Student: The target is the bacterial UPF0102 protein H0U67_09535. Its sequence is: MSGKVLGDRGEEIAARHLEVQGWTILHRNFRVGHREIDLVVRRDEVVAFVEVKTRAGLGYGHPLEAVTRRKRREIQQVASTWLDRHGHPSDLYRFDAIAVLLPAGGPPVVEHVEDAWRVGF

The binder is a nanobody, starting from: EVQLVESGGGLVQPGGSLTLSCAASGFTGRIHLSAWYRQAPGKKRELVAGILNNGKIKYMDSVKGRFTISRDNAKNSVYLQMNSLRAEDTAVYYCATFVISDDFFGDVWGQGTLVTVSS

Co-folded model of the target and the binder:
């Protein structure tokens, strides 16, 4: 499975997970130039900017890894643009991360880390 | 680290006016949203007014025409001008901001300032 196919599948699984948890998907793959945020979702008065990381199989180690300083800056710029275009003054905003593990012989495993920027994402 | 300090609360008679101020300090990122919330005893916190960097403003219906939110970016401050105050405006008023920086991506809340409207 190619990295693009794996990532697309993981993002779809994350989106369904979020919908089951009551989130509405506002945007998928919101892009500014070549930078993007995987999902922007809303539940009640909270909007979350979500990055999805996907791994195949039962690989060793934690499915979430710290992002590079460059990636953090890209997320900041895209999120700032999203707020300028689509933001609403009555909403609260945060950043979340979702890890999706696709084991060879079982159902997907989803870990949703709320407010992930503070915990070293 | 970003801290918010509210001021300007106090006791005022119905029909009176107050100006609330909220000053941000320790700021190293970008503020994208500033808002005032209020909480009356026994009630849930509710949005009073919010203002985005792009100039969009929202007021709760009961304060439209009486309250005005504004900001001074040079001072990293947001204000709430409250006119024609009513008893039901009595509450603790909280300032909140949404900040994006290398170290912080989220909302910051002040400690609150009490407004009492009483005859």
């Amino acid at each position: 499975m190619s990295g693009k196919v794996l990532g697309d599948r993981g993002e779809e699984i994350a989106a369904r997970h979020l919908e089951v948890q009551g989130w509405t998907i506002l945007h998928r793959n919101f892009r500014v130039g070549h930078r993007e945020i995987d999902l922007v979702v809303r539940r009640d008065e909270v909007v979350a900017f979500v990055e999805v990381k996907t791994r195949a199989g039962l690989g060793y180690g934690h499915p979430l890894e710290a992002v590079t300083r460059r990636k953090r800056r890209e997320i900041q710029q895209v999120a700032s643009t999203w707020l300028d275009r689509h933001g609403h003054p009555s909403d609260l905003y945060r950043f979340d991360a979702i890890a999706v593990l696709l084991p060879a012989g079982g159902p997907p495993v989803v870990e949703h880390v709320e407010d992930a920027w503070r915990v070293g994402f | 680290e970003v801290q918010l300090v509210e001021s300007g609360g106090g006791l005022v008679q119905p029909g009176g006016s107050l100006t609330l101020s909220c000053a941000a300090s320790g700021f190293t990122g970008r503020i994208h949203l500033s808002a005032w919330y209020r909480q009356a005893p026994g009630k849930k916190r509710e949005l009073v007014a919010g203002i985005l960097n792009n100039g969009k403003i929202k007021y709760m219906d009961s304060v439209k025409g009486r309250f005005t939110i504004s900001r001074d970016n040079a001072k990293n401050s947001v204000y709430l001008q409250m006119n024609s105050l009513r008893a039901e405006d009595t509450a603790v008023y909280y300032c909140a901001t949404f900040v994006i920086s290398d170290d912080f991506f989220g909302d910051v809340w002040g400690q609150g300032t009490l407004v009492t409207v009483s005859s």

Where does it sit on the target?

Tutor: The site includes a helix carrying Gln76, Ser80, Leu83 and Asp84, a loop from Gly87 to Asp91, strand residues Phe49 and Leu92 to Phe95, and nearby Trp117 and Arg118. Numbering runs sequentially along each chain, without an antibody scheme. All structures and binding effects here are computed, not measured. Each design is compared with the best so far, the parent sequence.

Student: What do L52A, K56H, I57F and F104M do together?

Tutor: Predicted binding is about the same, so the parent sequence stays. In CDR2, Ala52 gives up most of leucine's contact with the target loop, while His56 lies against target His88 and Pro89 but loses a hydrogen bond to Gly87. Position 57 remains peripheral, and Met104 in CDR3 only grazes target Arg118. Gains and losses may cancel.

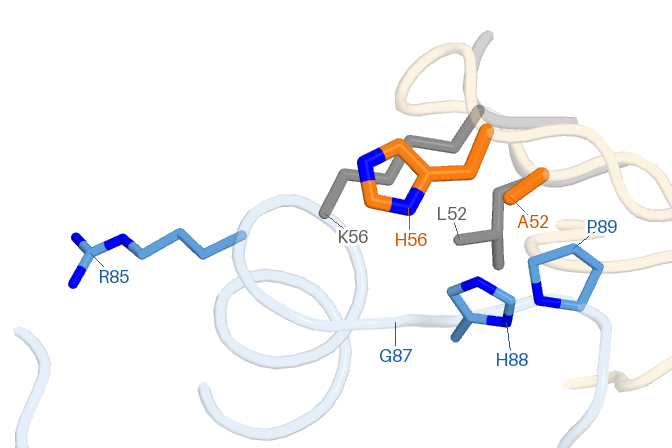
K56H and L52A near target Gly87, His88 and Pro89, with old side chains gray, new ones orange and target residues blue. Dashes in these pictures mark polar contacts in a single prediction; a bond that most other predictions lack is treated as absent in the text.

Student: And N53R alone?

Tutor: That design is a better predicted binder and becomes the parent sequence. Asn53 in CDR2 has no lasting contact, whereas the long, positive arginine forms a salt bridge with target Asp84, the likely source of the gain.

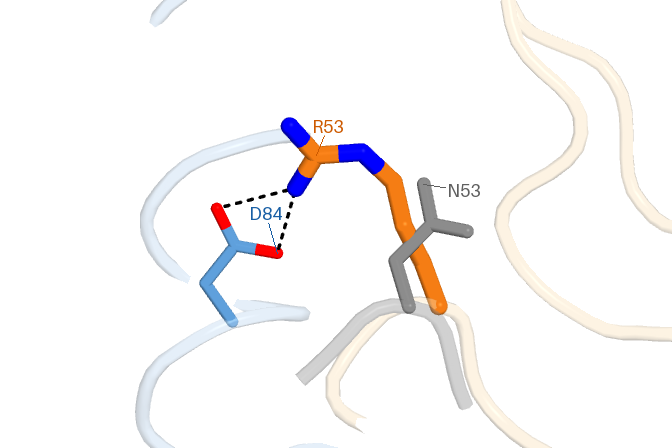
N53R beside target Asp84.

Student: What about L52Y, K58L, F98W and F105I?

Tutor: It is predicted to bind far worse, with no reliable placement on the target. In the parent sequence, CDR3's Phe98 rests on target Leu83 and Tyr93, and Phe105 on a patch including Phe49 and Phe95. Reshaping both may spoil the fit, but no substitution is isolated.

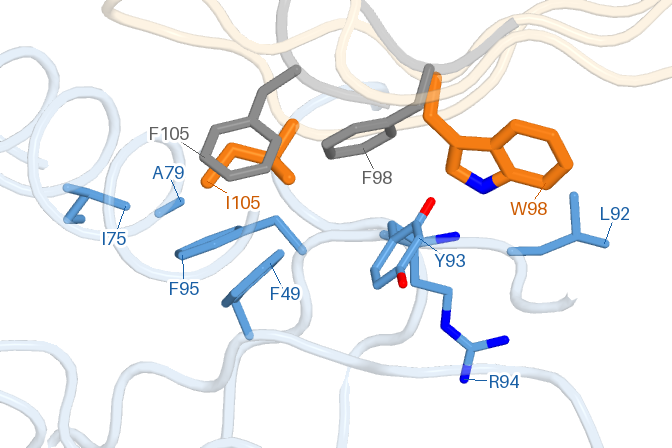
F105I and F98W overlaid on the earlier pose, near target Phe49, Tyr93 and Phe95.

Student: How do H32E, L52K, F98Y and G106S fare?

Tutor: They make a much poorer predicted binder, with no dependable pose. Charges replace CDR1's His32, which meets target Ser80 and Leu83, and Leu52, which lies on the target loop. Burying charge is costly, though that explanation is only a guess here.

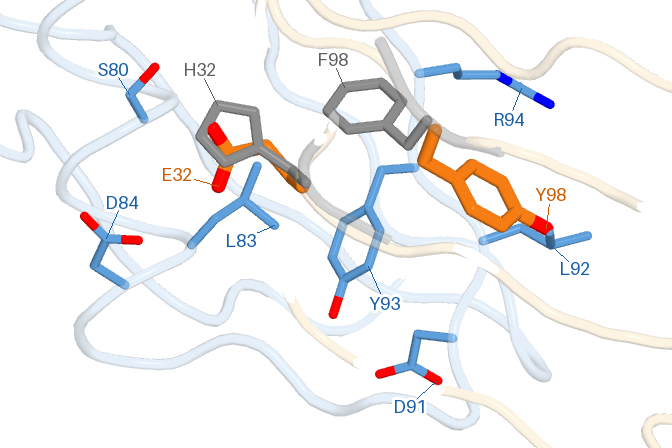
F98Y and H32E overlaid on the earlier pose, near target Ser80, Leu83 and Tyr93.

Student: And L52F, F104V and G106K?

Tutor: This design is also predicted to bind far worse. The substitutions alter binder residues facing the target loop and Arg118, but the pose is too uncertain for contacts to explain the drop.

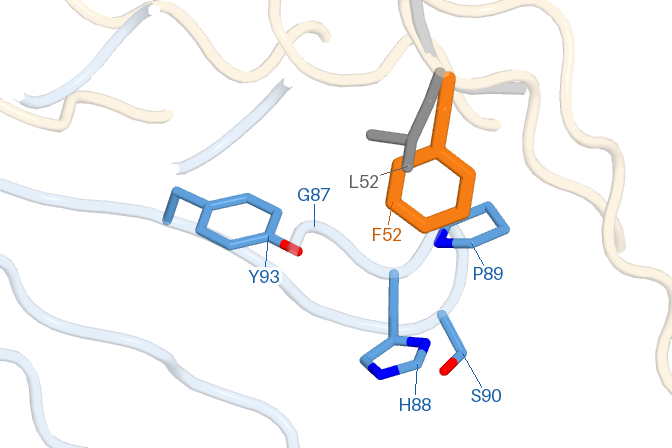
L52F overlaid on the earlier pose, near target Gly87, His88 and Pro89.

Student: What does G106R do by itself?

Tutor: It gives a poorer predicted binder. Gly106 hardly reaches the target, while arginine presses against target Arg118, and the binder's Phe104 loses its contact there. Repulsion between the positive charges may contribute.

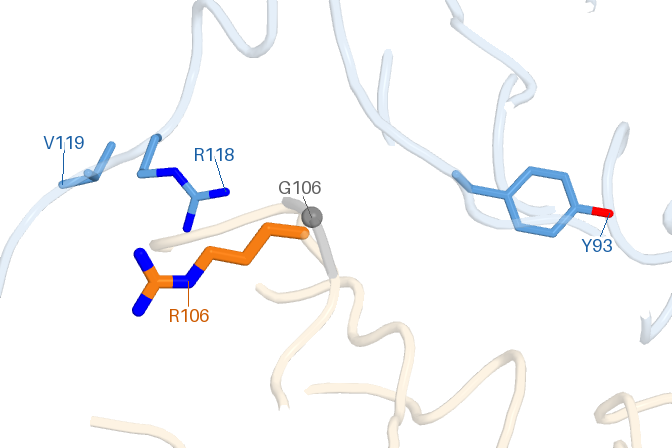
G106R near target Tyr93 and Arg118.

Student: What happens with L52I, F98L, S101T and F105P?

Tutor: The design is predicted to bind much worse. The first three substitutions preserve their contacts, but Pro105 loses all of phenylalanine's, with target Phe49, Gln76, Ala79, Phe95 and Trp117. Vacating that largely hydrophobic patch is the likeliest cause, although F105P is not tested alone.

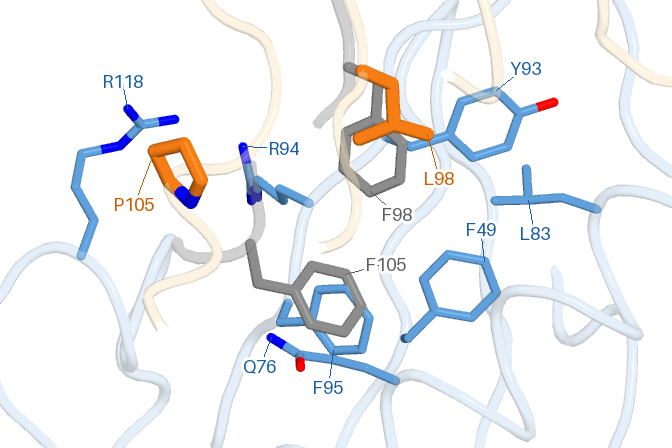
F105P and F98L near target Phe49, Leu83, Tyr93 and Phe95.

Student: How about H32Y, I57Y, G106E and D107W?

Tutor: The result is a poorer predicted binder. Tyr32 keeps histidine's contacts, and Tyr57 stays marginal. Glu106 meets target Arg118 as the binder's Phe104 leaves it, and Trp107 trades a backbone hydrogen bond to Arg118 for contact with target Leu92. That CDR3 rearrangement may be responsible.

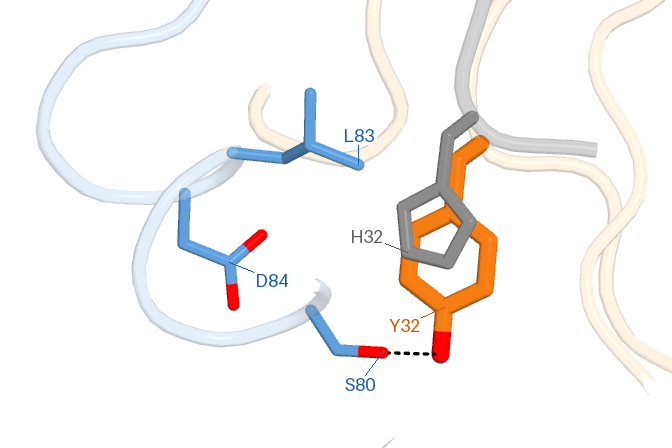
H32Y near target Ser80, Leu83 and Asp84.

Student: And F98L, F104V and G106K?

Tutor: This one is predicted to bind better, and all three join Arg53 in the parent sequence. Leu98 still covers target Leu83 and Tyr93, Val104 lets go of target Arg118, and Lys106 lies along target Arg94. The binder's Ser101 and Asp102 gain backbone hydrogen bonds to target Trp117 and Arg72, respectively, so CDR3 may settle better as a whole. F104V and G106K also appeared alongside L52F, so they are evidently not harmful in every setting.

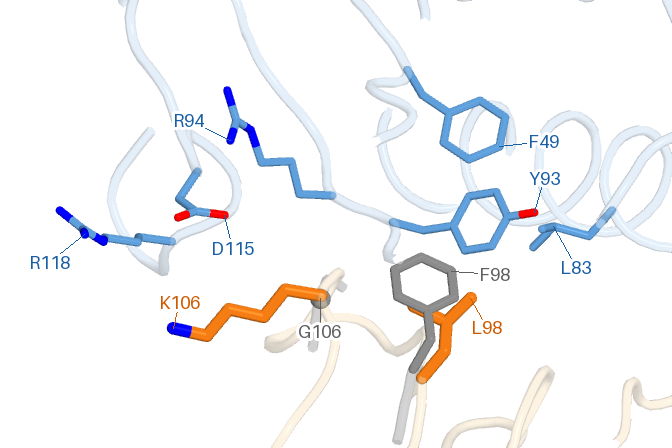
F98L and G106K near target Leu83, Tyr93, Arg94 and Arg118.

Student: From there, what do H32Q, R53K, L98V and D103F do?

Tutor: They yield a far poorer predicted binder that cannot be placed with confidence. Shorter side chains might weaken Arg53's salt bridge to target Asp84 and Leu98's hydrophobic contacts, but the cause is unresolved.

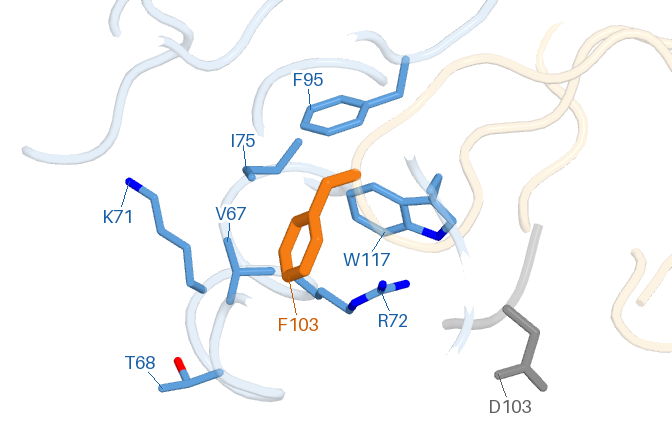
D103F overlaid on the earlier pose, near target Lys71, Arg72 and Trp117.

Student: What about H32Q, I51V, L98Y and I100V?

Tutor: Again the design is predicted to bind far worse, without a trustworthy pose. Both designs with Tyr98 fare badly, so a large, polar ring may fit poorly against target Leu83 and Tyr93, though each carries other substitutions.

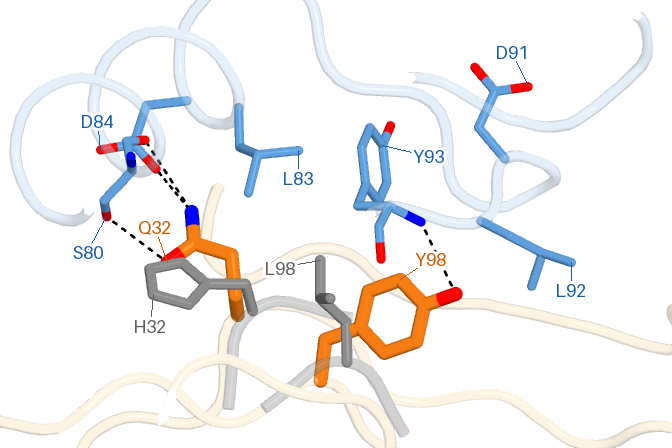
H32Q and L98Y near target Ser80, Leu83 and Tyr93.

Student: And L52F on its own?

Tutor: It makes a much poorer predicted binder. Leu52 fits against target Gly87, His88 and Pro89, while the phenylalanine version finds no convincing pose. In this parent sequence, the ring may lack room.

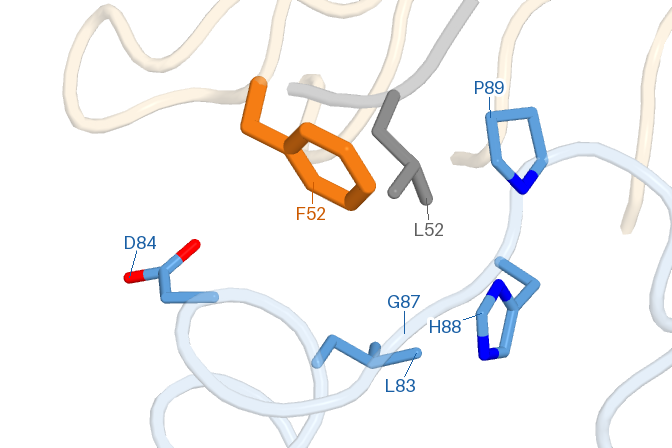
L52F near target Leu83, Gly87, His88 and Pro89.

Student: What does D107Y do?

Tutor: With it, the nanobody is predicted to bind worse. Tyr107 still touches target Leu92 but loses aspartate's hydrogen bonds to the backbone of target Tyr93. The binder's Leu98 also slips off target Leu83, suggesting that those bonds help position CDR3 in this pose.

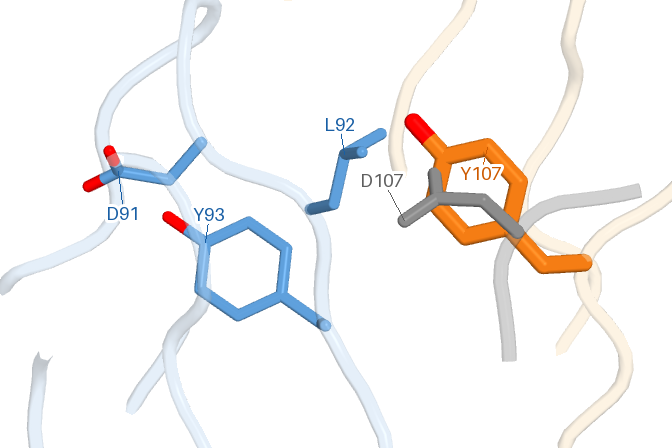
D107Y near target Asp91, Leu92 and Tyr93.

Student: How do H32L, L52F, K56R and D107H fare?

Tutor: Together they give a better predicted binder, the new parent sequence, and the pose shifts. Where Lys56 only leaned on target Pro89, Arg56 hydrogen-bonds to the backbone of target Leu83, Asp84 and Gly87 and touches His86. Phe52 covers the loop and also reaches target Leu83. Leu32 keeps its contact with Leu83 but loses the hydrogen bond to target Ser80, and His107 gives up those to target Tyr93. The shift may make room for the phenylalanine that fared so badly alone, but no single substitution can take the credit.

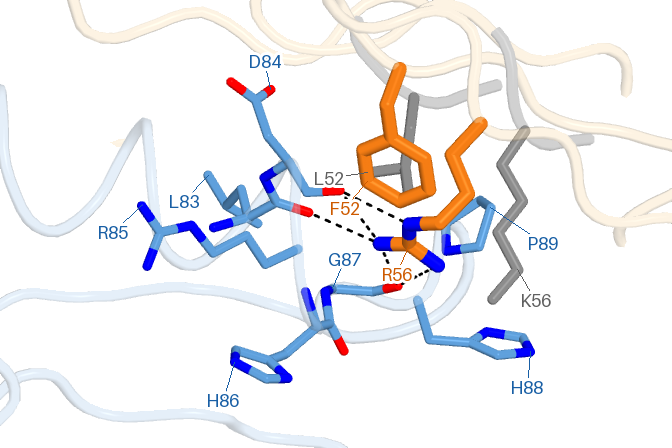
L52F and K56R along the target stretch from Leu83 to Pro89.

Student: What about I100S?

Tutor: That design is predicted to bind worse. Ile100 in CDR3 nestles against target Gln76 and Phe95, whereas small, polar serine only brushes Gln76. The binder's Asp103 also loses its hold on target Gln76 and Trp117, and new contacts from Val104 and Phe105 apparently do not compensate.

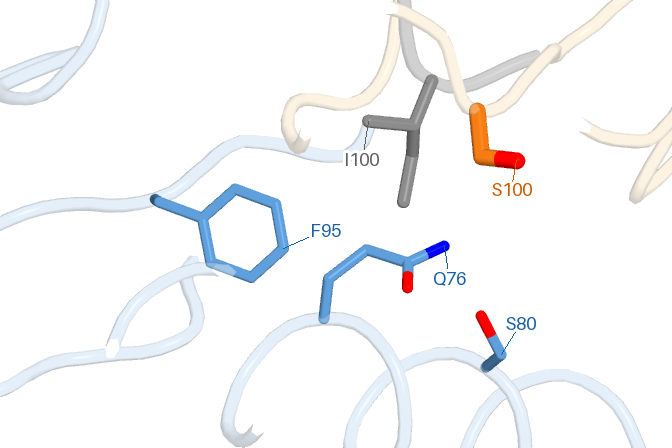
I100S near target Gln76, Ser80 and Phe95.

Student: And F52L, N54T, V104F and H107D?

Tutor: A far poorer predicted binder results, with no reliable pose to explain why. Three substitutions restore starting residues, and the other removes Asn54, which hydrogen-bonds to the backbone of target Asp84. Residues that suited the earlier pose may not suit their new neighbors.

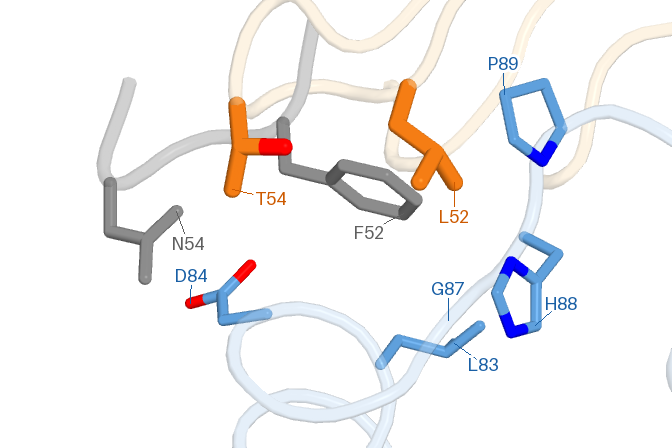
F52L and N54T near target Leu83, Asp84 and Pro89.

Student: What does R56T do alone?

Tutor: It leaves the design predicted to bind worse. Threonine scarcely reaches target Asp84 and loses arginine's hydrogen bonds to the target backbone. Arginine's length and hydrogen-bond donors probably suit the carbonyls exposed at the helix end.

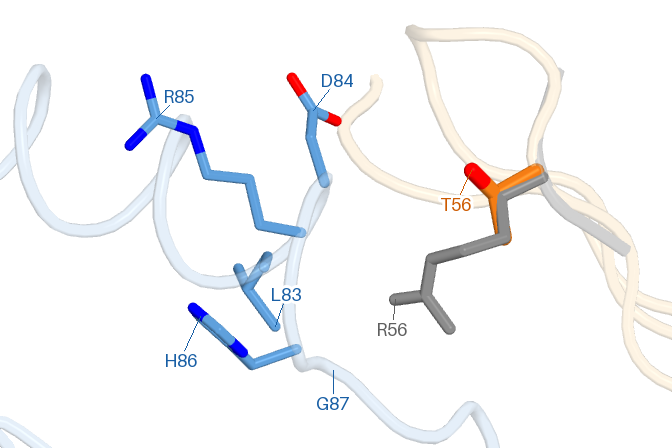
R56T near target Leu83, Asp84, His86 and Gly87.

Student: And F52L, N54T, R56K and V104F?

Tutor: This is a poorer predicted binder. Leu52 no longer reaches target Leu83, Thr54 loses the hydrogen bond to target Asp84, and Phe104 leaves target Arg118. Lys56 keeps the charge but turns to target His88 and Pro89. A looser grip on the helix end plausibly outweighs the contacts gained elsewhere.

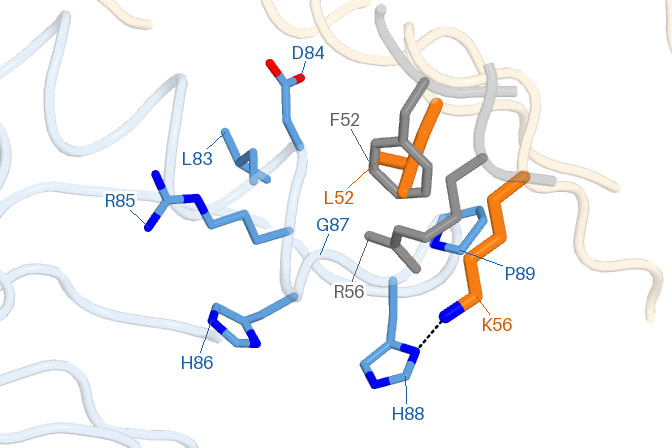
F52L and R56K near target Leu83, Asp84, His88 and Pro89.

Student: Which design comes out best overall?

Tutor: The one carrying H32L, L52F, N53R, K56R, F98L, F104V, G106K and D107H, which is predicted to bind far better than the start and has a confidently modelled interface. Its sequence is: EVQLVESGGGLVQPGGSLTLSCAASGFTGRILLSAWYRQAPGKKRELVAGIFRNGRIKYMDSVKGRFTISRDNAKNSVYLQMNSLRAEDTAVYYCATLVISDDVFKHVWGQGTLVTVSS

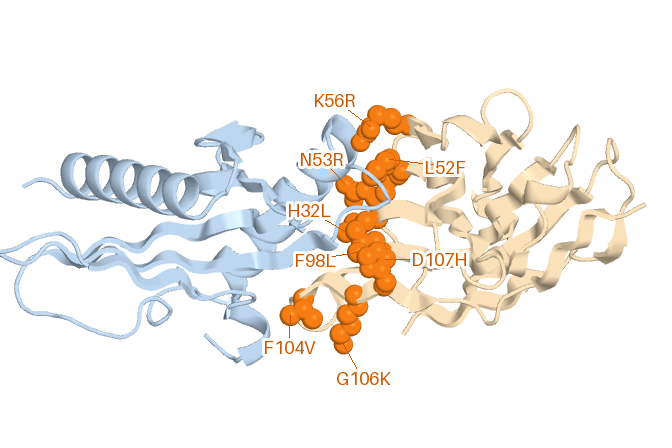
The final complex, with the target pale blue, the binder pale orange and side chains that differ from the start as orange spheres.

Student: So what does this target want from a binder?

Tutor: At the helix end, the predictions favor long hydrogen-bond donors in CDR2: Arg53 for a salt bridge with target Asp84, and Arg56 for the neighboring backbone. Single substitutions support both.

They also favor hydrophobic cover across the site. The binder's Leu32 and Leu98 meet target Leu83, with Leu98 also on Tyr93. Its Ile100 meets target Gln76 and Phe95, and its aromatic Phe105 lies among target Phe49, Tyr93 and Phe95. Position 52 suits a hydrophobic side chain against the target loop, with phenylalanine favored only in the company of Leu32, Arg56 and His107. At the edge, the binder's Asp103 pairs with target Arg72 in the final model.

The predictions argue against serine at binder position 100, threonine at 56 and, in the settings tried, arginine at 106 or tyrosine at 107. Replacing Phe105 or putting tyrosine or tryptophan at 98 also looks unfavorable, though that evidence comes only from combined substitutions.